The target is protein archease from Thermocladium: MNEPPFEYADHTADIMIIARGRSLGEAFKNAALGVLNLMYDPTKAMPILSIPVQLSGADLEQLLFNWIDEVIYRFDGEKVAIGNDLEVHVDEGEIKLTAEMRGEPYRPEKHGFRGTIVKAITYHLMRIDRNGLYKIQFVVDI

The starting design is an 82-residue minibinder: MEELIRRIEKAMREAGFSEEEVRKFREFAEDKLRRYPRYLKFFEKLSDETIKRLAREALSLPNGIYELLSAMKKHPLYELYR

A model of the two together, with the target as the first chain:
């Protein structure tokens, strides 16, 4: 036998999130809430902590990528439960985002745990459309 | 941080990324690793062979230079570290 008797390989599951808004900022906010709601209940997080965020990107798609990276990191990296009262503003001309994220330390017995952690955003099938409303479509790995 | 980035750049060159792609990666990666120190600590534990394999996989993606760190974070060992 010239091969190992067994091995492990990465097998990624994914979910497509579709978020909408009357402005680009609102659509980005709702994109973030879509991510958080996969993991816990953002309506249960009290706005005790305040985390200001400033991001930029080469284009709107990279700005979205960077924004969702930030959102994932708050939960995954710092164990913070961000709530649904977050503020998001996008300057489309400068390709810049400012946000005020509010929350508290994550507690599964309070905020819940839906059995999954969102691992990463991908560029796969990412779209940002304007057809009356802003519509953001993106895939995350779980 | 600088040592990790050099390890990844070496792997990217060996995988076939152009120097412009490596430069774009460095700019992107420096910002991400500064912002997300918990990820940096994990990435430093990955072997050069793992990073090389992930770089080869990223080469086949249209936005691979921007997804390489995400691929490293999705490595199964991160679940144990998390």
């Amino acid at each position: 036998m010239n091969e190992p008797p067994f091995e492990y390989a990465d097998h990624t599951a994914d979910i497509m999130i579709i978020a909408r808004g009357r402005s680009l900022g609102e659509a980005f906010k709702n994109a973030a809430l879509g991510v958080l709601n996969l993991m816990y209940d953002p309506t249960k997080a009290m706005p005790i902590l305040s985390i200001p965020v400033q991001l930029s990107g080469a284009d709107l798609e990279q700005l979205l990528f960077n924004w969702i990276d930030e959102v994932i990191y708050r939960f995954d990296g710092e164990k913070v439960a961000i709530g649904n009262d977050l503020e998001v503003h996008v300057d489309e001309g400068e390709i810049k985002l400012t946000a005020e994220m509010r929350g508290e330390p994550y507690r599964p017995e309070k905020h819940g745990f839906r059995g999954t952690i969102v691992k990463a955003i991908t560029y796969h099938l990412m779209r940002i459309d304007r057809n009356g409303l802003y519509k953001i479509q993106f895939v995350v790995d779980i | 941080m600088e040592e990790l980035i050099r390890r990844i750049e070496k792997a990217m060159r060996e995988a076939g990324f152009s120097e412009e792609e490596v430069r774009k990666f460095r700019e992107f990666a420096e910002d991400k690793l500064r912002r997300y120190p918990r990820y940096l600590k994990f990435f430093e534990k990955l072997s050069d062979e793992t990073i090389k394999r992930l770089a080869r996989e990223a080469l086949s993606l249209p936005n691979g230079i921007y997804e390489l760190l995400s691929a490293m974070k999705k490595h199964p060992l991160y679940e144990l570290y998390r």

The site on the target includes an acidic helical stretch from Glu61 to Gly77, where Phe65 and Tyr73 offer aromatic surfaces. Beside it, a strand and loop run from Ile117 to His124, with Asp10, Thr12, Gln54, Asp59 and Asp141 nearby. All structures and outcomes here are computed, and none has been checked by experiment. Each candidate carries mutations of the binder and is compared with the running best, which at first is the starting design.

Binder Glu67 lies against target Phe65 and Tyr123 and hydrogen-bonds to the Tyr123 backbone. Following Glu67Leu, how does the binder compare with the running best? It is predicted to bind far worse, and no reliable complex emerges. Leucine can cover a ring but cannot hydrogen-bond through its side chain, so the link to the target backbone probably matters.

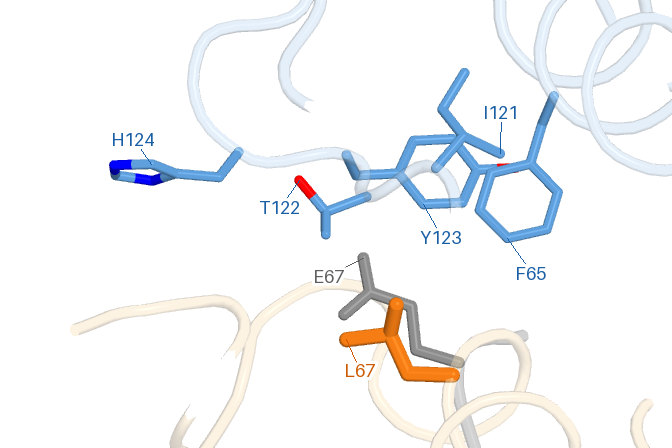
Glu67Leu overlaid on the earlier pose near target Phe65 and Tyr123, with the old side chain gray, the new one orange and target residues blue. Only one of the repeated predictions is pictured each time, with dashes for its possible hydrogen bonds; the text follows the consensus of the predictions, so the two can differ.

Binder Lys74 touches target Ala120 and forms a salt bridge with Asp141. Will Lys74Phe let the binder engage the target more strongly? No, less strongly, by prediction. The ring meets target Thr12, Lys119, Ala120 and Asp141, but the salt bridge is gone, and binder Arg82 now sits near the like charge of target Lys119. Broader packing apparently does not repay the lost charge pairing.

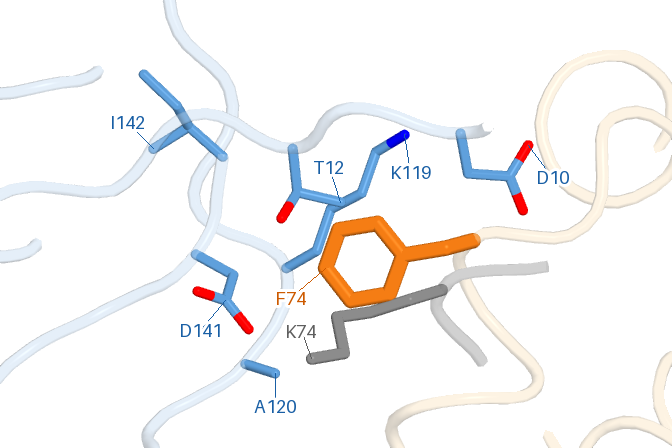
Lys74Phe with target Thr12, Lys119, Ala120 and Asp141.

Binder Lys32 hydrogen-bonds to target Asn66 and pairs with Asp69, while binder Tyr66 only grazes target Gln62, Phe65 and Tyr123. Does Lys32Glu + Tyr66Phe compromise binding? Yes, severely in the model, which cannot place the binder with confidence. Putting an acid opposite target Asp69 is a plausible cause, though the lost tyrosine hydroxyl may contribute.

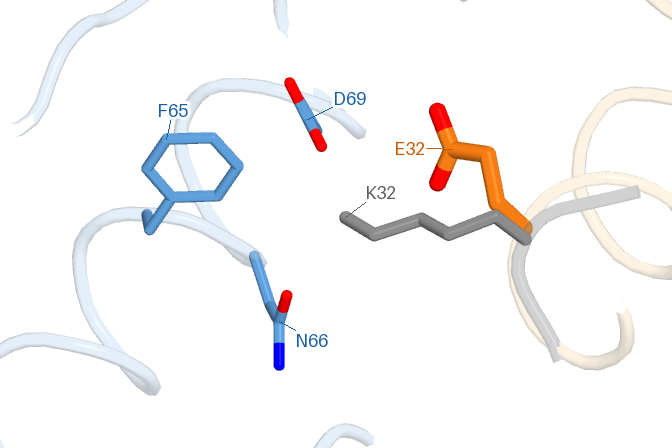
Lys32Glu overlaid on the earlier pose, with target Phe65, Asn66 and Asp69.

Lys32Asn + Glu79Gln changes the same lysine along with binder Glu79, which forms a salt bridge to target Lys119. How does this candidate compare? Its predicted binding is far worse, with no dependable pose. Both replacements are polar but neutral, so neither can keep its salt bridge, and their effects cannot be separated.

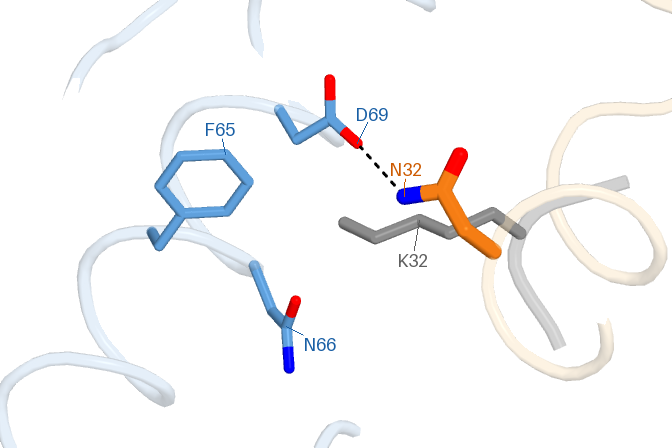
Lys32Asn with target Phe65, Asn66 and Asp69.

Binder Arg35 hydrogen-bonds to the backbone of target Gln54. Will Arg35Leu strengthen the hold on the target? No, it is expected to weaken it greatly, and the binder's position becomes uncertain. Leucine has neither arginine's reach nor its charge, which may both be useful beside an acidic helix.

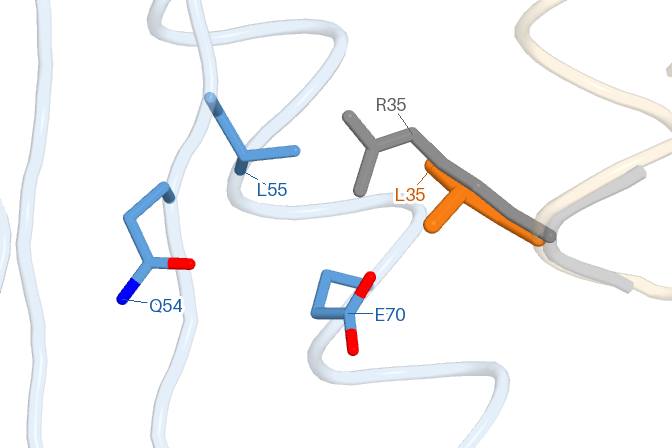
Arg35Leu overlaid on the earlier pose, with target Gln54, Leu55 and Glu70.

Binder Glu44 has no consistent contact with the target, and binder Pro76 just brushes target Asp10. Does Glu44Arg + Pro76Val compromise binding? No, it is a predicted improvement and becomes the running best. Neither new residue holds a steady contact. Elsewhere, binder Lys73 pairs with target Asp76 and binder Tyr81 meets target Ile117, while binder Tyr78 and Arg82 lose their bonds to Asp76 and binder Glu79 loses its bridge to Lys119. Replacing proline may reshape the binder's last helix, and added positive charge may suit the site, but neither mutation can be credited alone.

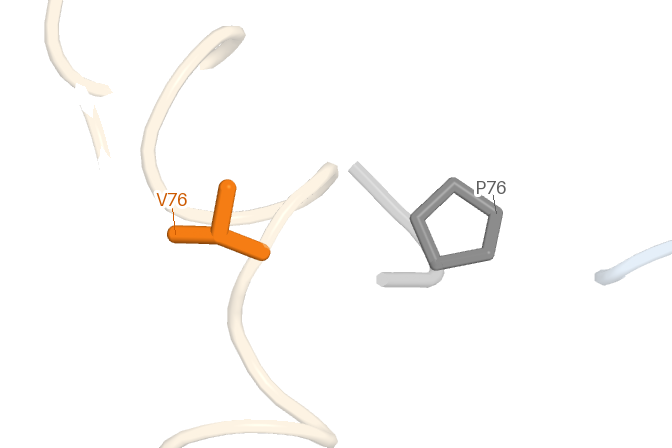
Pro76Val, with the old binder overlaid on the new pose and no target residue close enough to draw.

Lys32Arg + Glu67Asn alters the binder's partner for target Asn66 and Asp69, and its link to the Tyr123 backbone. How does the result compare with the running best? It is computed to bind far worse, without a credible complex. Arginine keeps the charge but is bulkier, and asparagine is neutral and shorter than glutamate. Geometry could therefore matter at either position.

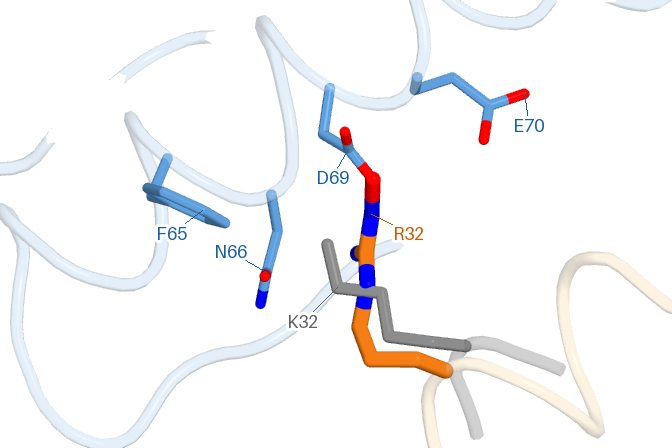
Lys32Arg with target Phe65, Asn66, Asp69 and Glu70.

Binder Tyr39 rests on target Tyr73 and Asp76 and hydrogen-bonds to the latter. Will Tyr39Val make the binder engage more strongly? No, the prediction is for far weaker binding, with no settled arrangement. Valine is probably too short to fill the ring's place, and it has no hydroxyl.

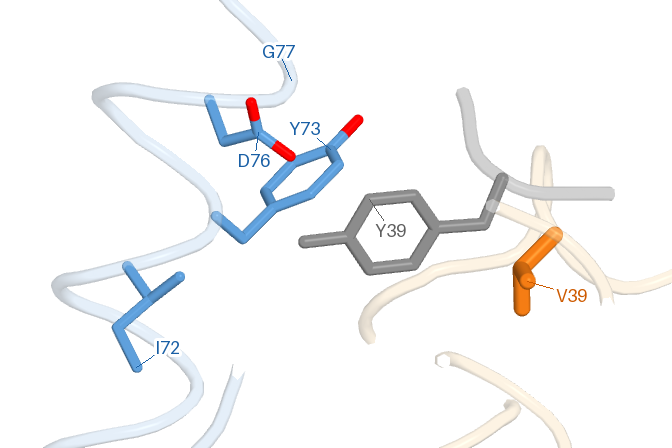
Tyr39Val with target Ile72, Tyr73, Asp76 and Gly77.

Next to that tyrosine, binder Arg38 lies against target Tyr73 and Gly77, hydrogen-bonds with both and forms a salt bridge with Glu78. Does Arg38Thr + Tyr39Met compromise binding? Yes, modelled binding falls sharply and no trustworthy pose is found. Threonine gives up length and charge, and methionine gives up the flat ring and hydroxyl. Either loss could undo the grip around target Tyr73.

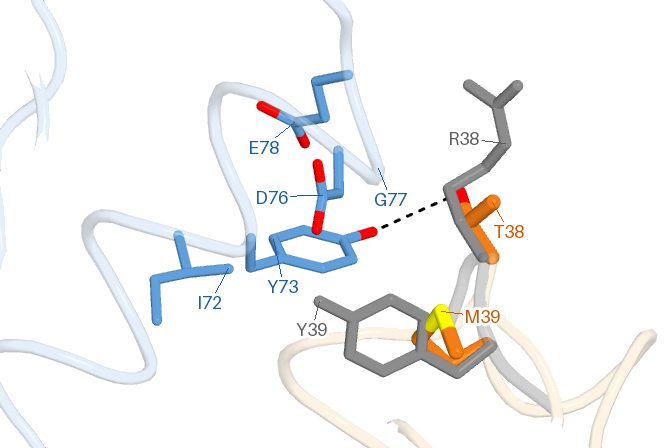
Arg38Thr + Tyr39Met with target Tyr73, Asp76, Gly77 and Glu78.

Tyr39Lys puts a positive charge where the binder's ring meets target Tyr73 and Asp76. How does this candidate fare against the running best? It is predicted to bind far worse, and its placement is unresolved. Although lysine could in principle pair with the aspartate, this result and the valine one suggest that the position needs an aromatic ring.

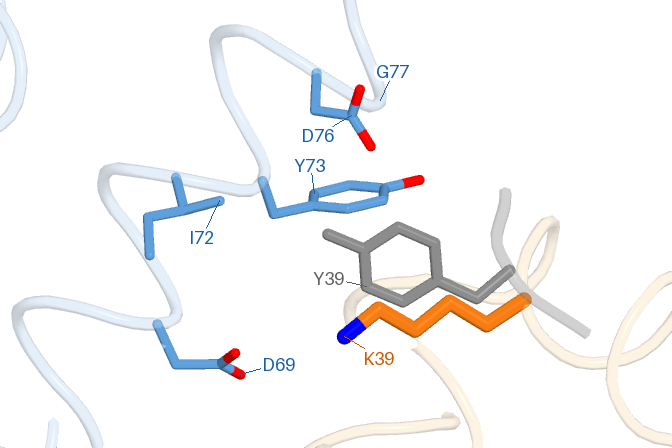
Tyr39Lys with target Asp69, Tyr73 and Asp76.

Binder Asn63 sits against target Tyr123, and binder Leu69 makes no regular contact. Will Asn63Arg + Leu69Tyr let the binder engage more strongly? Yes, much more strongly by prediction, and this becomes the running best. Arg63 keeps the Tyr123 contact and adds a salt bridge to target Asp59. Binder Tyr69 packs against target Phe65 and Asp69 and hydrogen-bonds to that aspartate.

Other contacts shift too. Binder Arg35 pairs with target Glu70, binder Ser70 bonds to the Ile121 backbone, binder Glu67 trades Phe65 for Thr122, and binder Lys73 loses its bridge to Asp76. Both new side chains seem to help by reaching an acid while covering an aromatic surface, though their shares are unknown.

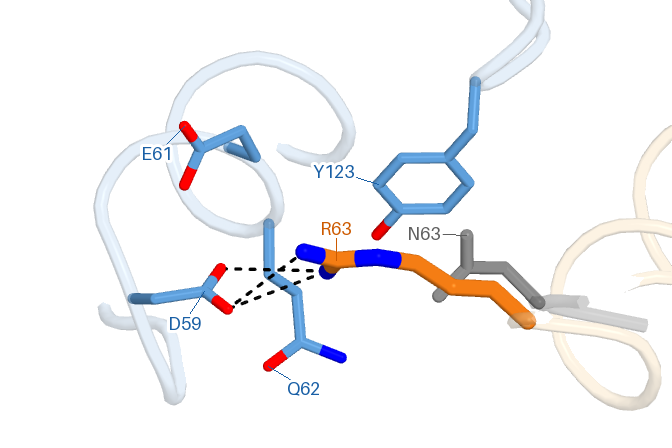
Asn63Arg with target Asp59, Glu61, Gln62 and Tyr123.

Binder Glu67 now touches target Thr122 and Tyr123 and retains its backbone bond. Binder Lys73 pairs with target Asp69, touches Ala120 and bonds to the Lys119 backbone. Does Glu67Gln + Lys73Arg compromise binding? Yes, predicted binding is worse. Gln67 keeps only its packing on Tyr123 and Arg73 only its salt bridge, although binder Ser70 gains contact with target Phe65. These conservative mutations each lose a hydrogen bond to the target backbone, which may explain the decline.

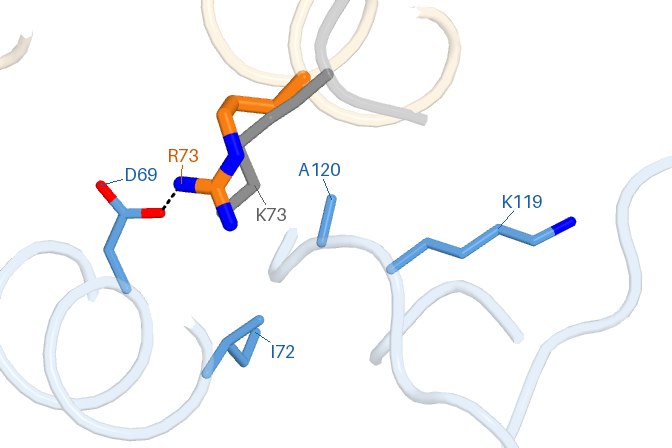
Lys73Arg with target Asp69, Ile72, Lys119 and Ala120.

Binder Ala71 has no steady partner on the target. Following Ala71Leu, how does the binder compare? It is expected to bind comparably, so the running best stays. Leucine also finds no partner, which may be why its bulk is tolerated. Binder Arg35 loses its bridge to target Glu70, and binder Tyr36 loses contact with Asp69 and the Glu70 backbone, at no evident cost.

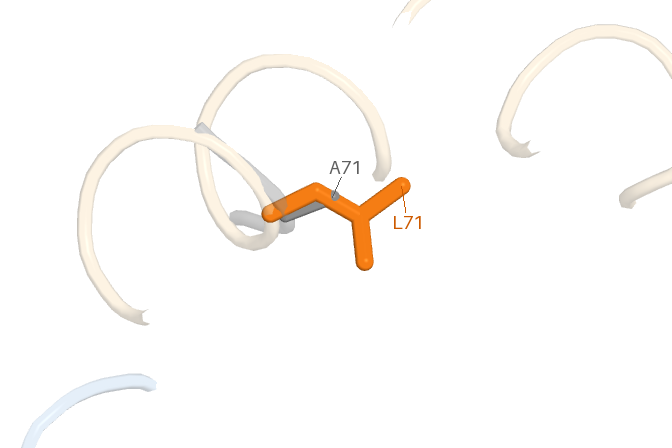
Ala71Leu, with no target residue near enough to draw.

Binder Phe28 lightly touches target Phe65 and Asn66, and binder Tyr39 at this stage only packs against target Tyr73. Will Phe28Ile + Tyr39Phe strengthen binding? No, it weakens in the model. Ile28 has no steady contact, while Phe39 meets target Tyr73, Asp76 and Gly77. Binder Tyr78 gains a bond to target Asp10, but binder Arg38 loses its bond to the Gly77 backbone and binder Glu67 leaves Thr122. Keeping a ring at 39 may be what preserves the pose, and either mutation could account for the drop.

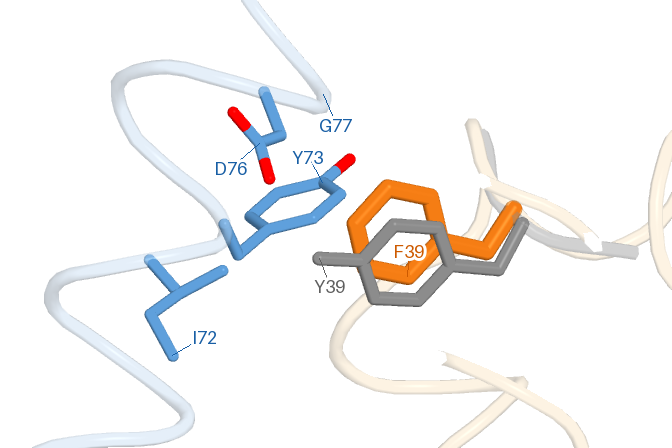
Tyr39Phe with target Ile72, Tyr73, Asp76 and Gly77.

Binder Phe42 makes no lasting contact with the target. Does Phe42Leu compromise binding? No, it is a computed improvement and becomes the running best. Leu42 also stays clear of the target. Binder Arg38 gains a salt bridge to target Asp76, but it and binder Arg35 lose their bonds to the Gly77 and Gln54 backbones and approach the like charges of target Lys79 and Arg74, respectively. These mixed changes do not clearly explain the gain, which may come from repacking within the binder.

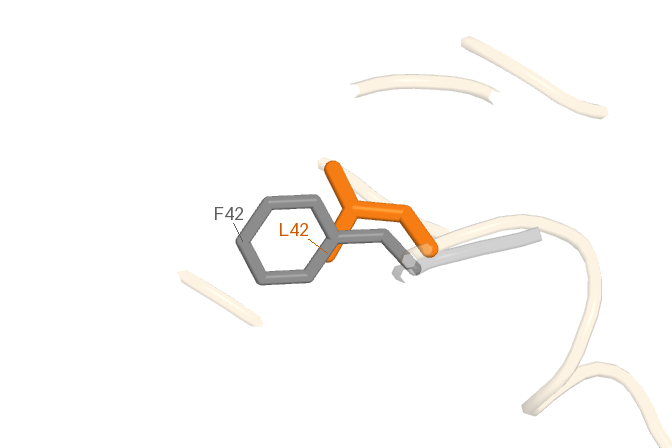
Phe42Leu, with no target residue within drawing range.

Binder Tyr36 lies across target Asp69, Glu70 and Tyr73 and hydrogen-bonds to Glu70, while binder Tyr39 still rests on Tyr73. How does Tyr36His + Tyr39Phe compare with the running best? It is predicted to bind worse. Both new rings keep those contacts. Binder Phe28 gains packing on target Phe65, binder Tyr66 bonds to Gln62, and binder Arg35 moves away from Arg74. However, binder Tyr69 loses its Phe65 contact and its bond to target Asp69, a possible source of the cost. Phe39 has now appeared in two weaker candidates, though never alone.

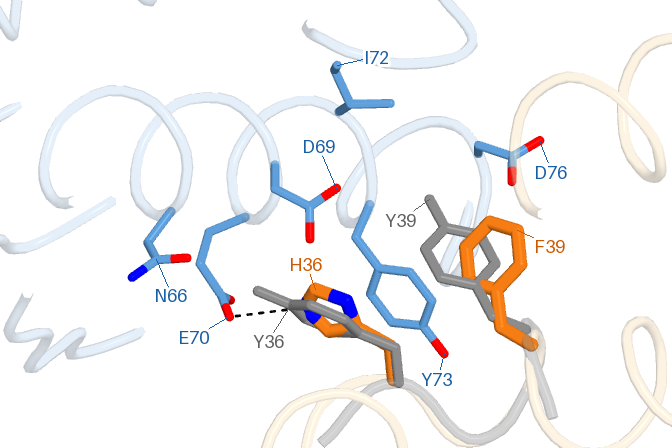
Tyr36His + Tyr39Phe with target Asp69, Glu70, Tyr73 and Asp76.

Binder Ser70 hydrogen-bonds to the backbone of target Ile121. Will Ser70Trp make the binder engage more strongly? No, far less strongly by prediction, and no convincing complex forms. Serine reaches a backbone only at close range, so tryptophan probably both removes the bond and crowds the surfaces apart.

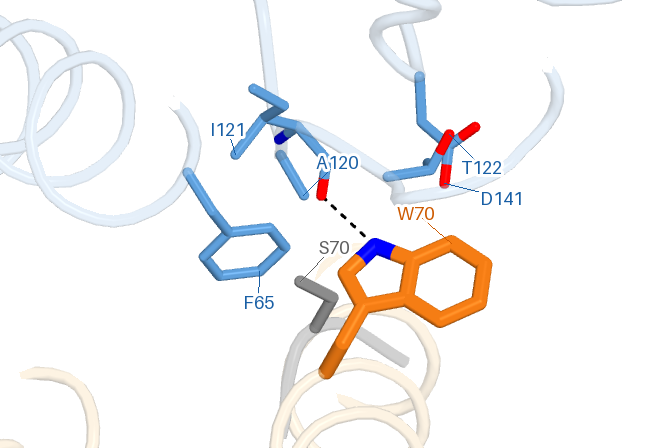
Ser70Trp with target Phe65, Ala120, Ile121 and Thr122.

Binder Glu67 still packs against target Thr122 and Tyr123 and bonds to the Tyr123 backbone. Does Glu67Arg compromise binding? Yes, heavily in the model, leaving the pose undetermined. Arginine's side chain donates hydrogen bonds where glutamate's accepts them. Together with the leucine, asparagine and glutamine candidates, this suggests a need for a charged acceptor of glutamate's length.

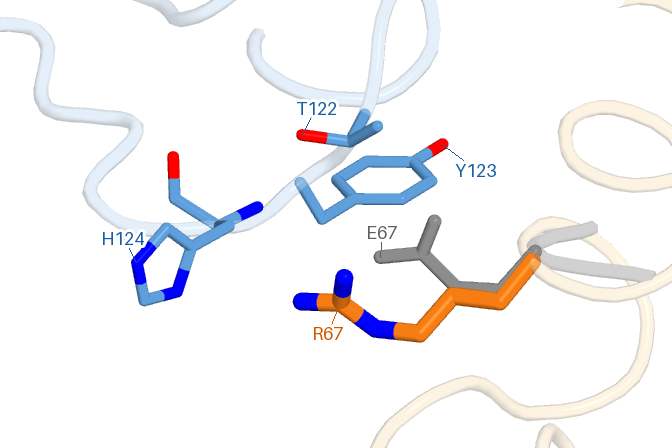
Glu67Arg overlaid on the earlier pose, with target Thr122, Tyr123 and His124.

The best design overall carries Phe42Leu + Glu44Arg + Asn63Arg + Leu69Tyr + Pro76Val. It has a confidently modelled interface and is predicted to bind far better than the start.

Its sequence is: MEELIRRIEKAMREAGFSEEEVRKFREFAEDKLRRYPRYLKLFRKLSDETIKRLAREALSLPRGIYELYSAMKKHVLYELYR

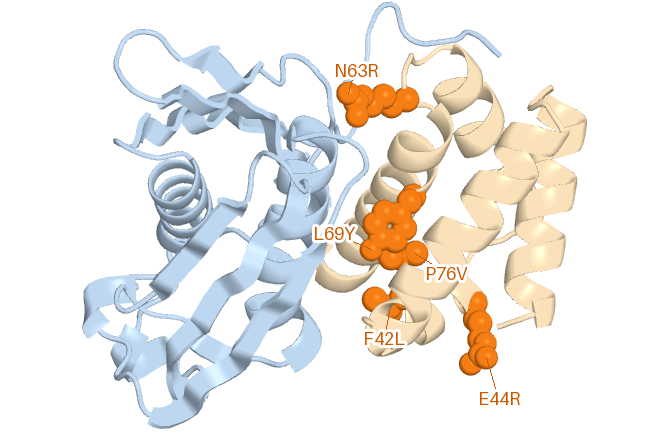
The final complex, with the target pale blue, the binder pale orange and side chains that differ from the start as orange spheres.

Along the target's strand and loop, the predictions favor precise polar contacts: binder Glu67 at the Tyr123 backbone, a small Ser70 at the Ile121 backbone, Lys73 between the Lys119 backbone and Asp69, and Lys74 at Asp141. The evidence is most direct for Glu67, Ser70 and Lys74, each of which was replaced alone.

Around the acidic helix, they favor positive side chains and tyrosines. Binder Lys32, Arg35, Arg38 and Arg63 pair with target Asp69, Glu70, Asp76 and Asp59, respectively. Binder Tyr36 and Tyr39 cover target Tyr73, and binder Tyr69 spans target Phe65 and Asp69. Of these, only Arg35 and Tyr39 were tested singly. Positions without steady contacts also deserve attention, since Leu42 alone and Arg44 with Val76 improve predicted binding.

In the binder, the predictions argue against swapping interface charges for hydrophobic groups, removing the ring at 39, adding great bulk at 70 or reversing the charge at 67. They also warn against assuming that a chemically similar side chain will keep a hydrogen bond to the target's backbone.